Q: The target is a bacterial xylose isomerase, with this sequence: MKKINRREFIGYSTGGLGTAFALAQIPLPLFLKSVPELNNLPVGFQTFPIRDMVARDFTGTLKMMAGQGYQLVEMCSPQGYATIGFGPLVKIKPSDMRSMITDAGLSCPSCHFGFPELTDKLDDRIEFAHQLGLTQMICSTFWLPKTAGMNDYYQAADKLNTAAEKIKKAGMQAGFHNHEFEFAELDHQLIYDALMSRFDPDLVKMQFQTEVINLGYKASTYFNKYPGRFISAHLSDWTADKKEAPVGRGIIDWKEFFASAKTGGVKNFFVEMDLDKLKDSAAYIHQLQ

The starting minibinder is: QSRSERELLDYFDERAEEEGADEEDVDKMKDEVRDIFEESGGRFSESDYIRIMQMFKEFFENL

The predicted pose of the binder on its target:
């Protein structure tokens, strides 16, 4: 008697294996099973640094980025970022935006949202996220006054935990993206550490921004301190005199970064840098893999 | 003046007029925003945007 299931995977294919006549015989599921390892993760970019190009020529810019070796895009919510250059994208239906992204050869698993969008407009933004095909909804930090105390941060964290319950029920993962703001001390502790203690570890995962190396904080320190608490990272590199450099040409130890990222639970990597740094950054990251 | 700078300053002006903010305080805040854009040297970051929005929030809470 034979194992009947062995016959059905003979004609498998991948995302690209359903293409050329020779590869059409390989079913997608088996190719996909041979791909996923951490050191083969796709490389992404965040649109904010190039938002003027993105707003002027959305599909042309995405095709250019795919041609530079990027596989993922992280958007900013056009509605929440309308006052900072994303306004022209508000008129694009999210399902059409998804099609434009996939037609350019990219996918969009992640998007930044303003904190008010996640507290005051959450149902609308969940619908936007579904239509865009997101798996992650990232709070881009809290919009707290400079005079905010630690209790204000705890209250904001509690609000994000509540929003994250609804995001999780909708089948997505909420996240929080740091800036320099969270790497300040308040009440004799780092705000970042306080927020990590207040966030529910299953509801809110972190997106680590590497620019805080300019303050002396390494991503690997936090990936090792908080295993499993991350979902993505923003990659930028910086010289010793704090100037932006392509990933691999600054002071960050990227081998250490990617090794510790596994411990942190990081699944996606997005380069967040000015246009002139993006091509060489993708090339370096692909070379490391 | 970049489009991002113009859009943020216009947003602030409109809201400050609606809230009845003091003209000298409004002008001072606008100069602080212009300084942030000048200091960015054409590299205006998401953290710069959020910093400005935090400054606006504090301004209006202290009226």
């Amino acid at each position: 008697m034979k194992k009947i299931n062995r016959r059905e995977f003979i004609g498998y294919s991948t995302g690209g294996l359903g293409t050329a006549f020779a590869l059409a015989q390989i079913p997608l599921p088996l190719f996909l099973k041979s791909v996923p390892e951490l050191n083969n993760l796709p490389v992404g970019f965040q649109t904010f640094p190039i938002r003027d190009m993105v707003a002027r020529d959305f599909t042309g810019t995405l095709k250019m980025m795919a041609g530079q070796g990027y596989q993922l895009v992280e958007m900013c919510s056009p509605q929440g970022y309308a006052t900072i250059g994303f306004g022209p994208l508000v008129k694009i239906k999210p399902s059409d935006m998804r099609s434009m992204i996939t037609d350019a050869g990219l996918s969009c698993p992640s998007c930044h949202f303003g904190f008010p969008e996640l507290t005051d407009k959450l149902d609308d933004r969940i619908e936007f996220a579904h239509q865009l095909g997101l798996t992650q909804m990232i709070c881009s930090t809290f919009w707290l006054p400079k005079t905010a105390g630690m209790n204000d941060y705890y209250q904001a964290a509690d609000k994000l935990n509540t929003a994250a319950e609804k995001i999780k029920k909708a089948g997505m993962q909420a996240g929080f993206h740091n800036h320099e703001f969270e790497f300040a001390e308040l009440d004799h502790q780092l705000i970042y550490d306080a927020l990590m203690s207040r966030f529910d570890p299953d509801l809110v995962k972190m997106q680590f921004q590497t620019e805080v190396i300019n303050l002396g904080y390494k991503a690997s320190t936090y990936f090792n301190k908080y295993p499993g608490r991350f979902i993505s990272a923003h990659l930028s590199d910086w010289t010793a005199d704090k100037k932006e450099a392509p990933v691999g040409r600054g002071i960050i130890d990227w081998k250490e970064f990617f090794a510790s990222a596994k411990t942190g639970g990081v699944k996606n990597f997005f380069v967040e840098m000015d246009l002139d740094k993006l091509k060489d950054s993708a090339a370096y990251i692909h070379q490391l893999q | 003046q970049s489009r991002s700078e113009r859009e943020l300053l216009d947003y602030f002006d409109e809201r400050a007029e609606e809230e009845g903010a003091d003209e000298e305080d409004v002008d001072k805040m606008k100069d602080e925003v212009r300084d942030i854009f000048e200091e960015s040297g054409g590299r205006f970051s998401e953290s710069d945007y959020i910093r400005i929005m935090q400054m606006f929030k504090e301004f209006f809470e202290n009226l």

A: All the structures and outcomes discussed here are computed, and none comes from an experiment.

Q: What does S47Y do in the binder's third helix?

A: This mutant is predicted to bind much more weakly than the starting design, which remains the reference. Ser47 lies against the target's His179, whereas with tyrosine the binder cannot be placed reliably. The bulky ring probably lacks room there.

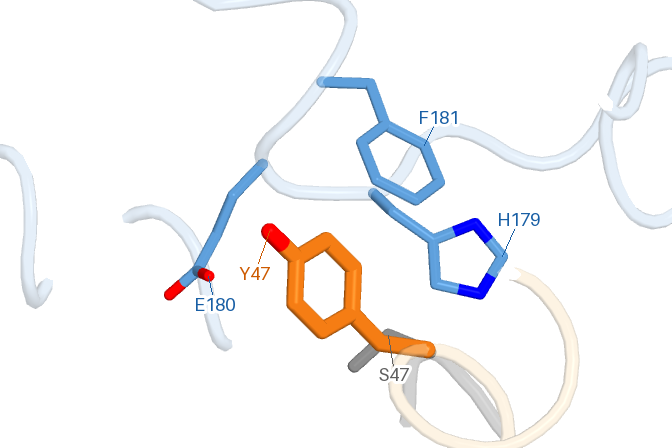
S47Y near the target's His179, Glu180 and Phe181, with the old side chain in gray, the new one in orange and target residues in blue. Each close-up shows one of several predicted models, with close polar atoms joined by dashes; the description keeps to bonds found in a majority of the models.

Q: And E46T, next door?

A: It ranks far lower. Glu46 touches the target's Phe48 and Tyr81 and hydrogen-bonds to Tyr81 and His112, despite the like charge of nearby Glu272. The mutant has no dependable binding position. Threonine may be too short to reach those partners.

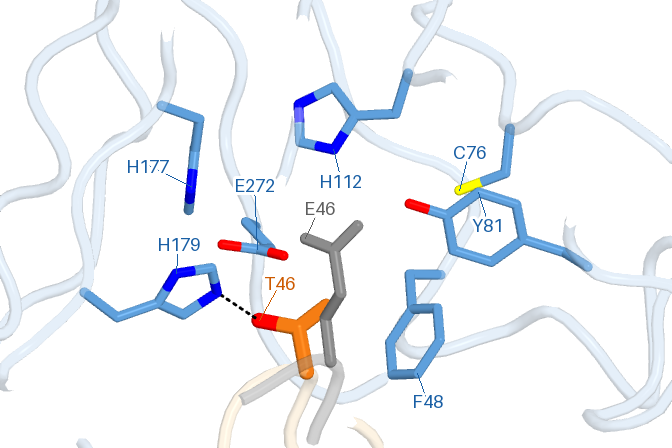
E46T with the target's Phe48, Tyr81, His112 and Glu272.

Q: What about Q54M with M55I, further along that helix?

A: The pair is predicted to strengthen binding and becomes the reference. Met54 keeps the contacts Gln54 made with the target's Trp143 and Leu144, but gives up a hydrogen bond to the Phe142 backbone. Neither residue at binder position 55 consistently meets the target. Elsewhere, the binder's Glu46 gains a hydrogen bond to the target's Ser140 and contact with His179, while the binder's Ile50 leaves Ser140. Methionine plausibly suits its nonpolar neighbors, but neither mutation can be credited alone.

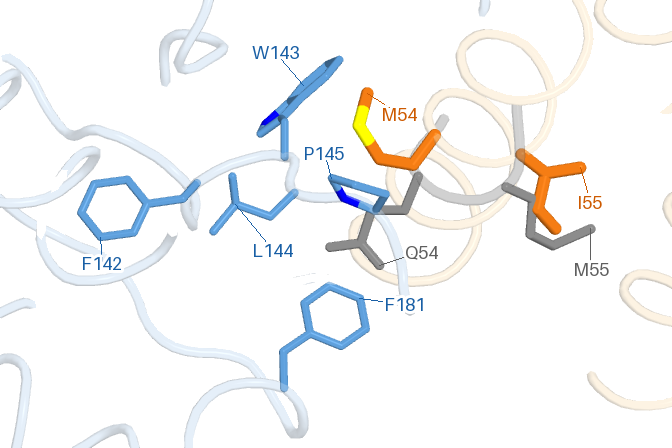
Q54M and M55I with the target's Phe142, Trp143, Leu144 and Pro145.

Q: How does F44V fare, in the loop before that helix?

A: It is a much poorer predicted binder. Phe44 rests on the target's Ile84, while valine only grazes Ile84, Phe48 and Arg51. The binder's Arg43 trades contact with the target's Trp238 for a salt bridge to Asp274, and the binder's Glu46 loses His179. The large ring may help hold the loop and adjoining helix in place.

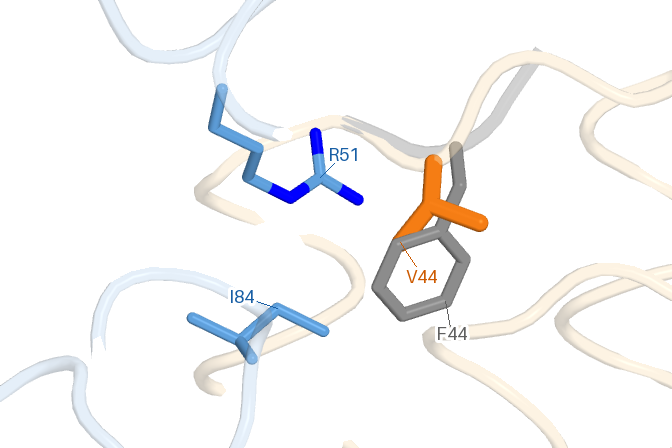
F44V with the target's Arg51 and Ile84.

Q: Suppose E7D, in the first helix, is combined with M54S?

A: Predicted binding is about the same, so the reference stays. In the reference, Glu7 hydrogen-bonds to the backbone of the target's Gly85, whereas Asp7 just brushes Thr83. Ser54 keeps only faint contact with the target's Trp143 and Leu144, and the binder's Ile50 regains Ser140. Unless the mutations offset each other, neither the Glu7 bond nor the bulk of Met54 seems essential.

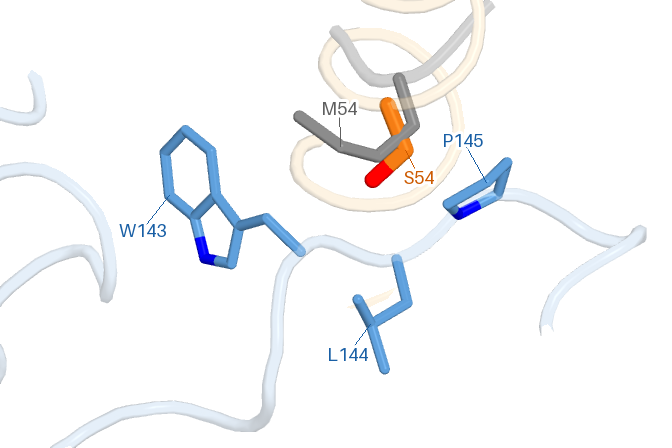
M54S with the target's Trp143, Leu144 and Pro145.

Q: What happens with E46V?

A: Valine is predicted to weaken binding greatly. The reference's Glu46 hydrogen-bonds to the target's Tyr81, His112, Ser140 and His179, and no trustworthy complex emerges for the mutant. Valine is short and branched like threonine, and its side chain cannot form hydrogen bonds at all.

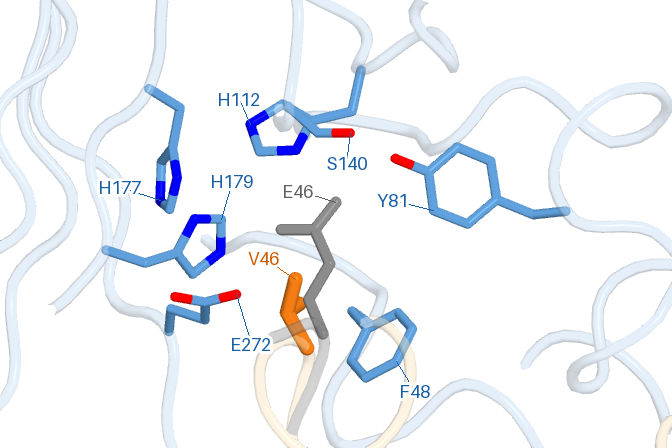
E46V with the target's Tyr81, His112, Ser140 and His179.

Q: How about I50E, in the third helix?

A: That mutant ranks lower. Ile50 nestles against the target's Thr141, Trp143 and Phe181. Glutamate keeps Thr141 and Trp143 and hydrogen-bonds to Ser140, but loses Phe181. Meanwhile, the binder's Glu46 loses its bonds to Ser140 and His179. The new carboxylate may compete with Glu46, and a charge probably suits these aromatic surroundings less well than isoleucine does.

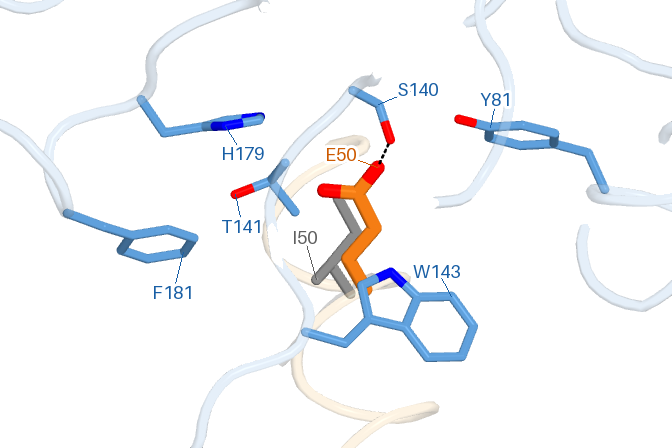
I50E with the target's Ser140, Thr141, Trp143 and Phe181.

Q: And E46I together with Y49I?

A: The double mutant is predicted to bind far more weakly. Besides removing the Glu46 hydrogen bonds, it replaces Tyr49, which lies against the target's Tyr81, Ile84 and Trp143 and hydrogen-bonds to Thr83 and the Gly80 backbone. The mutant's placement is uncertain. Since other replacements of Glu46 are so costly alone, the share due to Y49I is unknown.

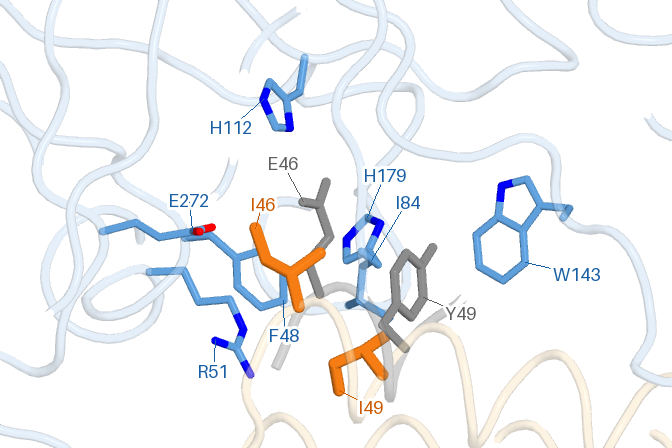
E46I and Y49I with the target's Phe48, Ile84, His112, Trp143 and His179.

Q: What does E7Y do in the first helix?

A: It gives a poorer predicted binder. Tyrosine exchanges the hydrogen bond to the target's Gly85 backbone for contact with Ile84 and Gly85. The binder's Arg3 gains contact with the target's Asp52, but the binder's Glu46 loses its bond to His179. The ring may shift the binder slightly, at a cost elsewhere.

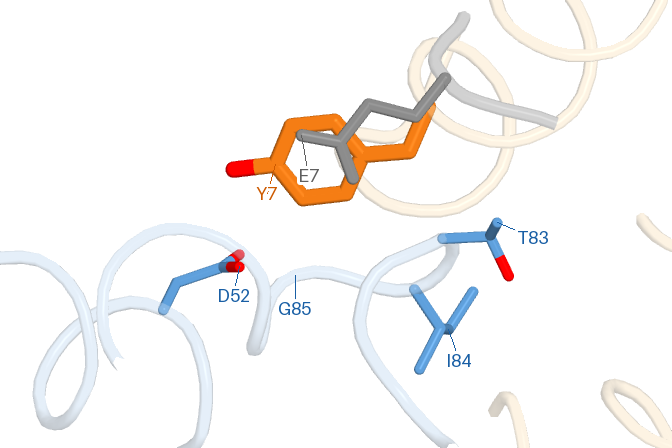
E7Y with the target's Asp52, Thr83, Ile84 and Gly85.

Q: And E7L at the same position?

A: This mutant is predicted to bind more tightly and becomes the reference, keeping Q54M and M55I. Leucine also gives up the Gly85 bond, and only skims the target's Thr83, Ile84 and Gly85. The binder's Tyr49 gains contact with the target's Phe48 and loses its hydrogen bond to Thr83. These contacts do not readily explain the gain.

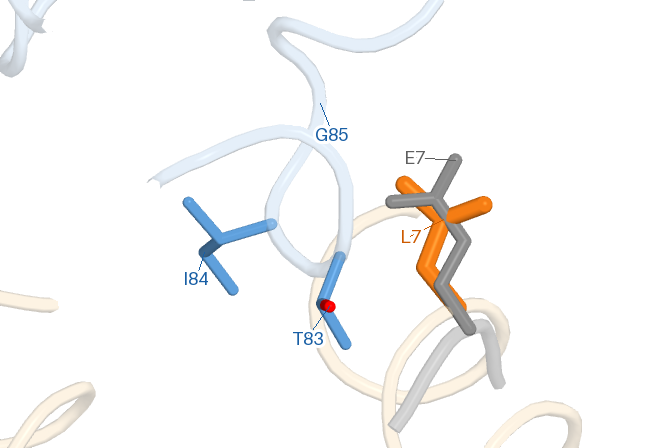
E7L with the target's Thr83, Ile84 and Gly85.

Q: What comes of Y11F, in the first helix, with I50K?

A: Together they rank far lower. In the reference, Tyr11 touches the target's Thr83 and Ile50 meets Thr141, Trp143 and Phe181, but the mutant finds no convincing position. Y11F removes just a hydroxyl, while I50K puts a charge into a largely nonpolar patch. Lysine is the likelier cause, in keeping with I50E, though its effect is not isolated.

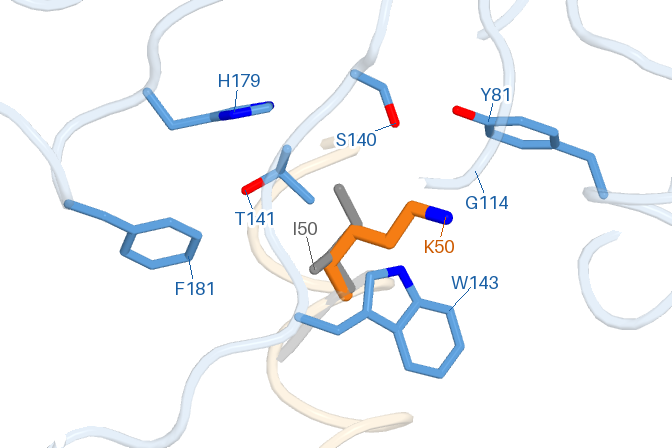
I50K with the target's Thr141, Trp143 and Phe181.

Q: What about Y11E with E58S, late in the third helix?

A: The combination is predicted to weaken binding sharply. Glu11 still touches the target's Thr83, and binder position 58 has no lasting contact before or after. The binder's Arg51 gains the target's Phe181, but Glu46 loses its bond to the target's His179 and Tyr49 loses contact with Phe48. The Tyr11 ring may support the binder's fit, though the contacts leave so large a drop mostly unexplained, and either mutation could contribute.

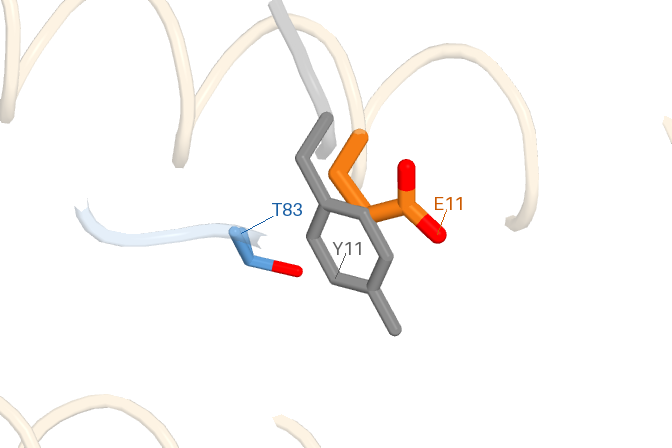
Y11E with the target's Thr83.

Q: What if E46K reverses the charge at position 46?

A: The mutant is a far poorer predicted binder. Lysine forms a salt bridge with the target's Glu272 and keeps Phe48 and the bond to His112, but lacks glutamate's bonds to Tyr81, Ser140 and His179. The binder's Tyr49 also loses the target's Phe48 and Gly80, while regaining Thr83. The carboxylate's hydrogen bonds appear to be worth more than a favorable charge pair.

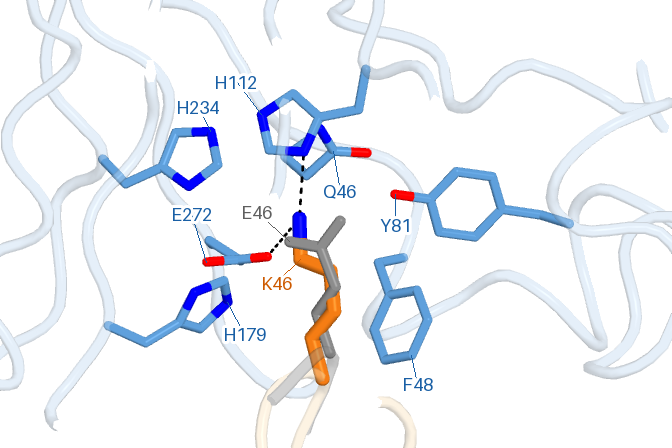
E46K with the target's Phe48, His112, His179 and Glu272.

Q: And F44L with E46R?

A: This pair ranks much lower. It replaces both the ring against the target's Ile84 and the glutamate bonded to Tyr81, His112, Ser140 and His179, leaving the binding position unresolved. Like lysine, arginine cannot accept hydrogen bonds as a carboxylate does. That could account for the drop, so leucine at 44 cannot be judged separately.

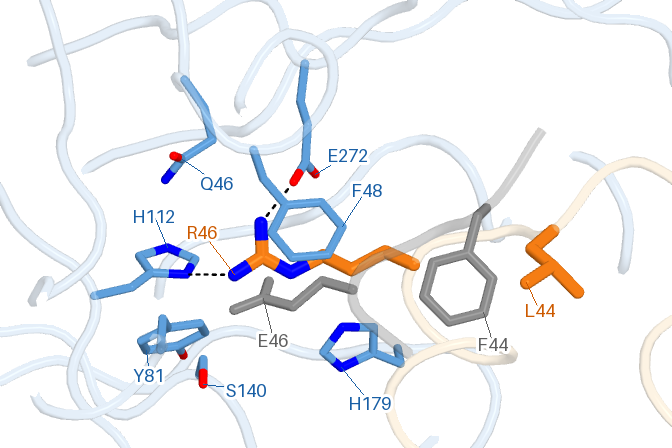
E46R and F44L with the target's Tyr81, His112, His179 and Glu272.

Q: How does M53Q do in the third helix?

A: It is predicted to bind much more weakly. Glutamine still touches the target's Trp143, as methionine does. The binder's Tyr49 regains its bond to the target's Thr83, but the binder's Glu46 loses Ser140 and His179. A polar amide may sit less well against the tryptophan ring and unsettle the helix that carries Glu46.

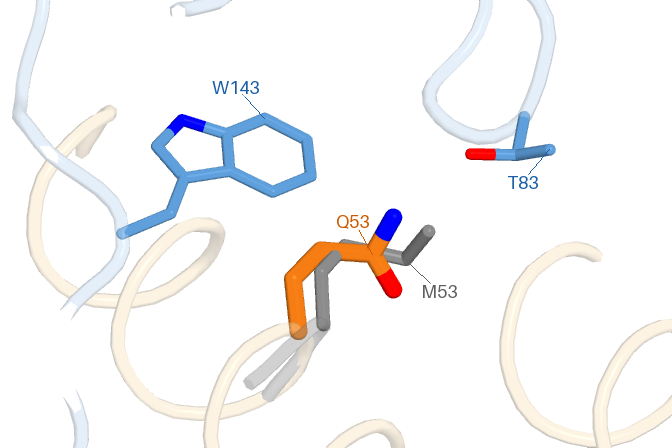
M53Q with the target's Thr83 and Trp143.

Q: Which design is best overall?

A: The one carrying E7L, Q54M and M55I, which ranks far higher than the start and has a confidently predicted interface. Its sequence is: QSRSERLLLDYFDERAEEEGADEEDVDKMKDEVRDIFEESGGRFSESDYIRIMMIFKEFFENL

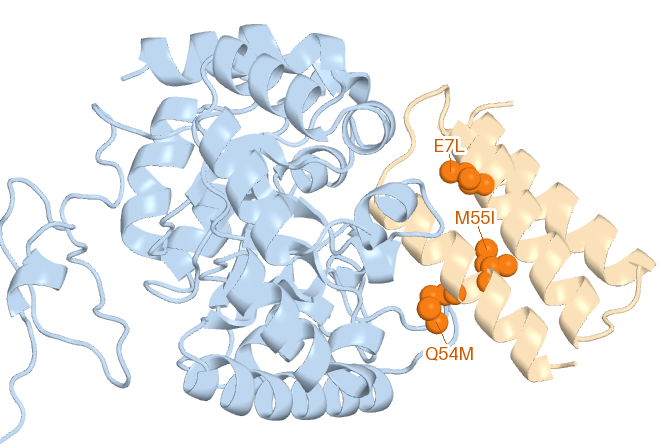
The final complex, with the target in pale blue, the binder in pale orange and side chains that differ from the start as orange spheres.

Q: What does this target want from a binder?

A: Above all, the predictions favor glutamate at binder position 46, bonded to the target's Tyr81, His112, Ser140 and His179. Short or positively charged replacements rank far lower, even with Glu272 nearby. They also favor a small residue at 47, phenylalanine at 44 against the target's Ile84, and nonpolar side chains at 50 and 53 against its Trp143.

The binder's Tyr49 and Tyr11 look worth keeping, though neither is changed alone. Its Arg43 and Arg3 form salt bridges whose value is untested. Position 54 seems tolerant, and leucine is favored at 7. The changes to avoid are a bulky ring at 47 or 7, valine at 44, charge at 50, glutamine at 53, and any replacement that strips Glu46 of its hydrogen bonds.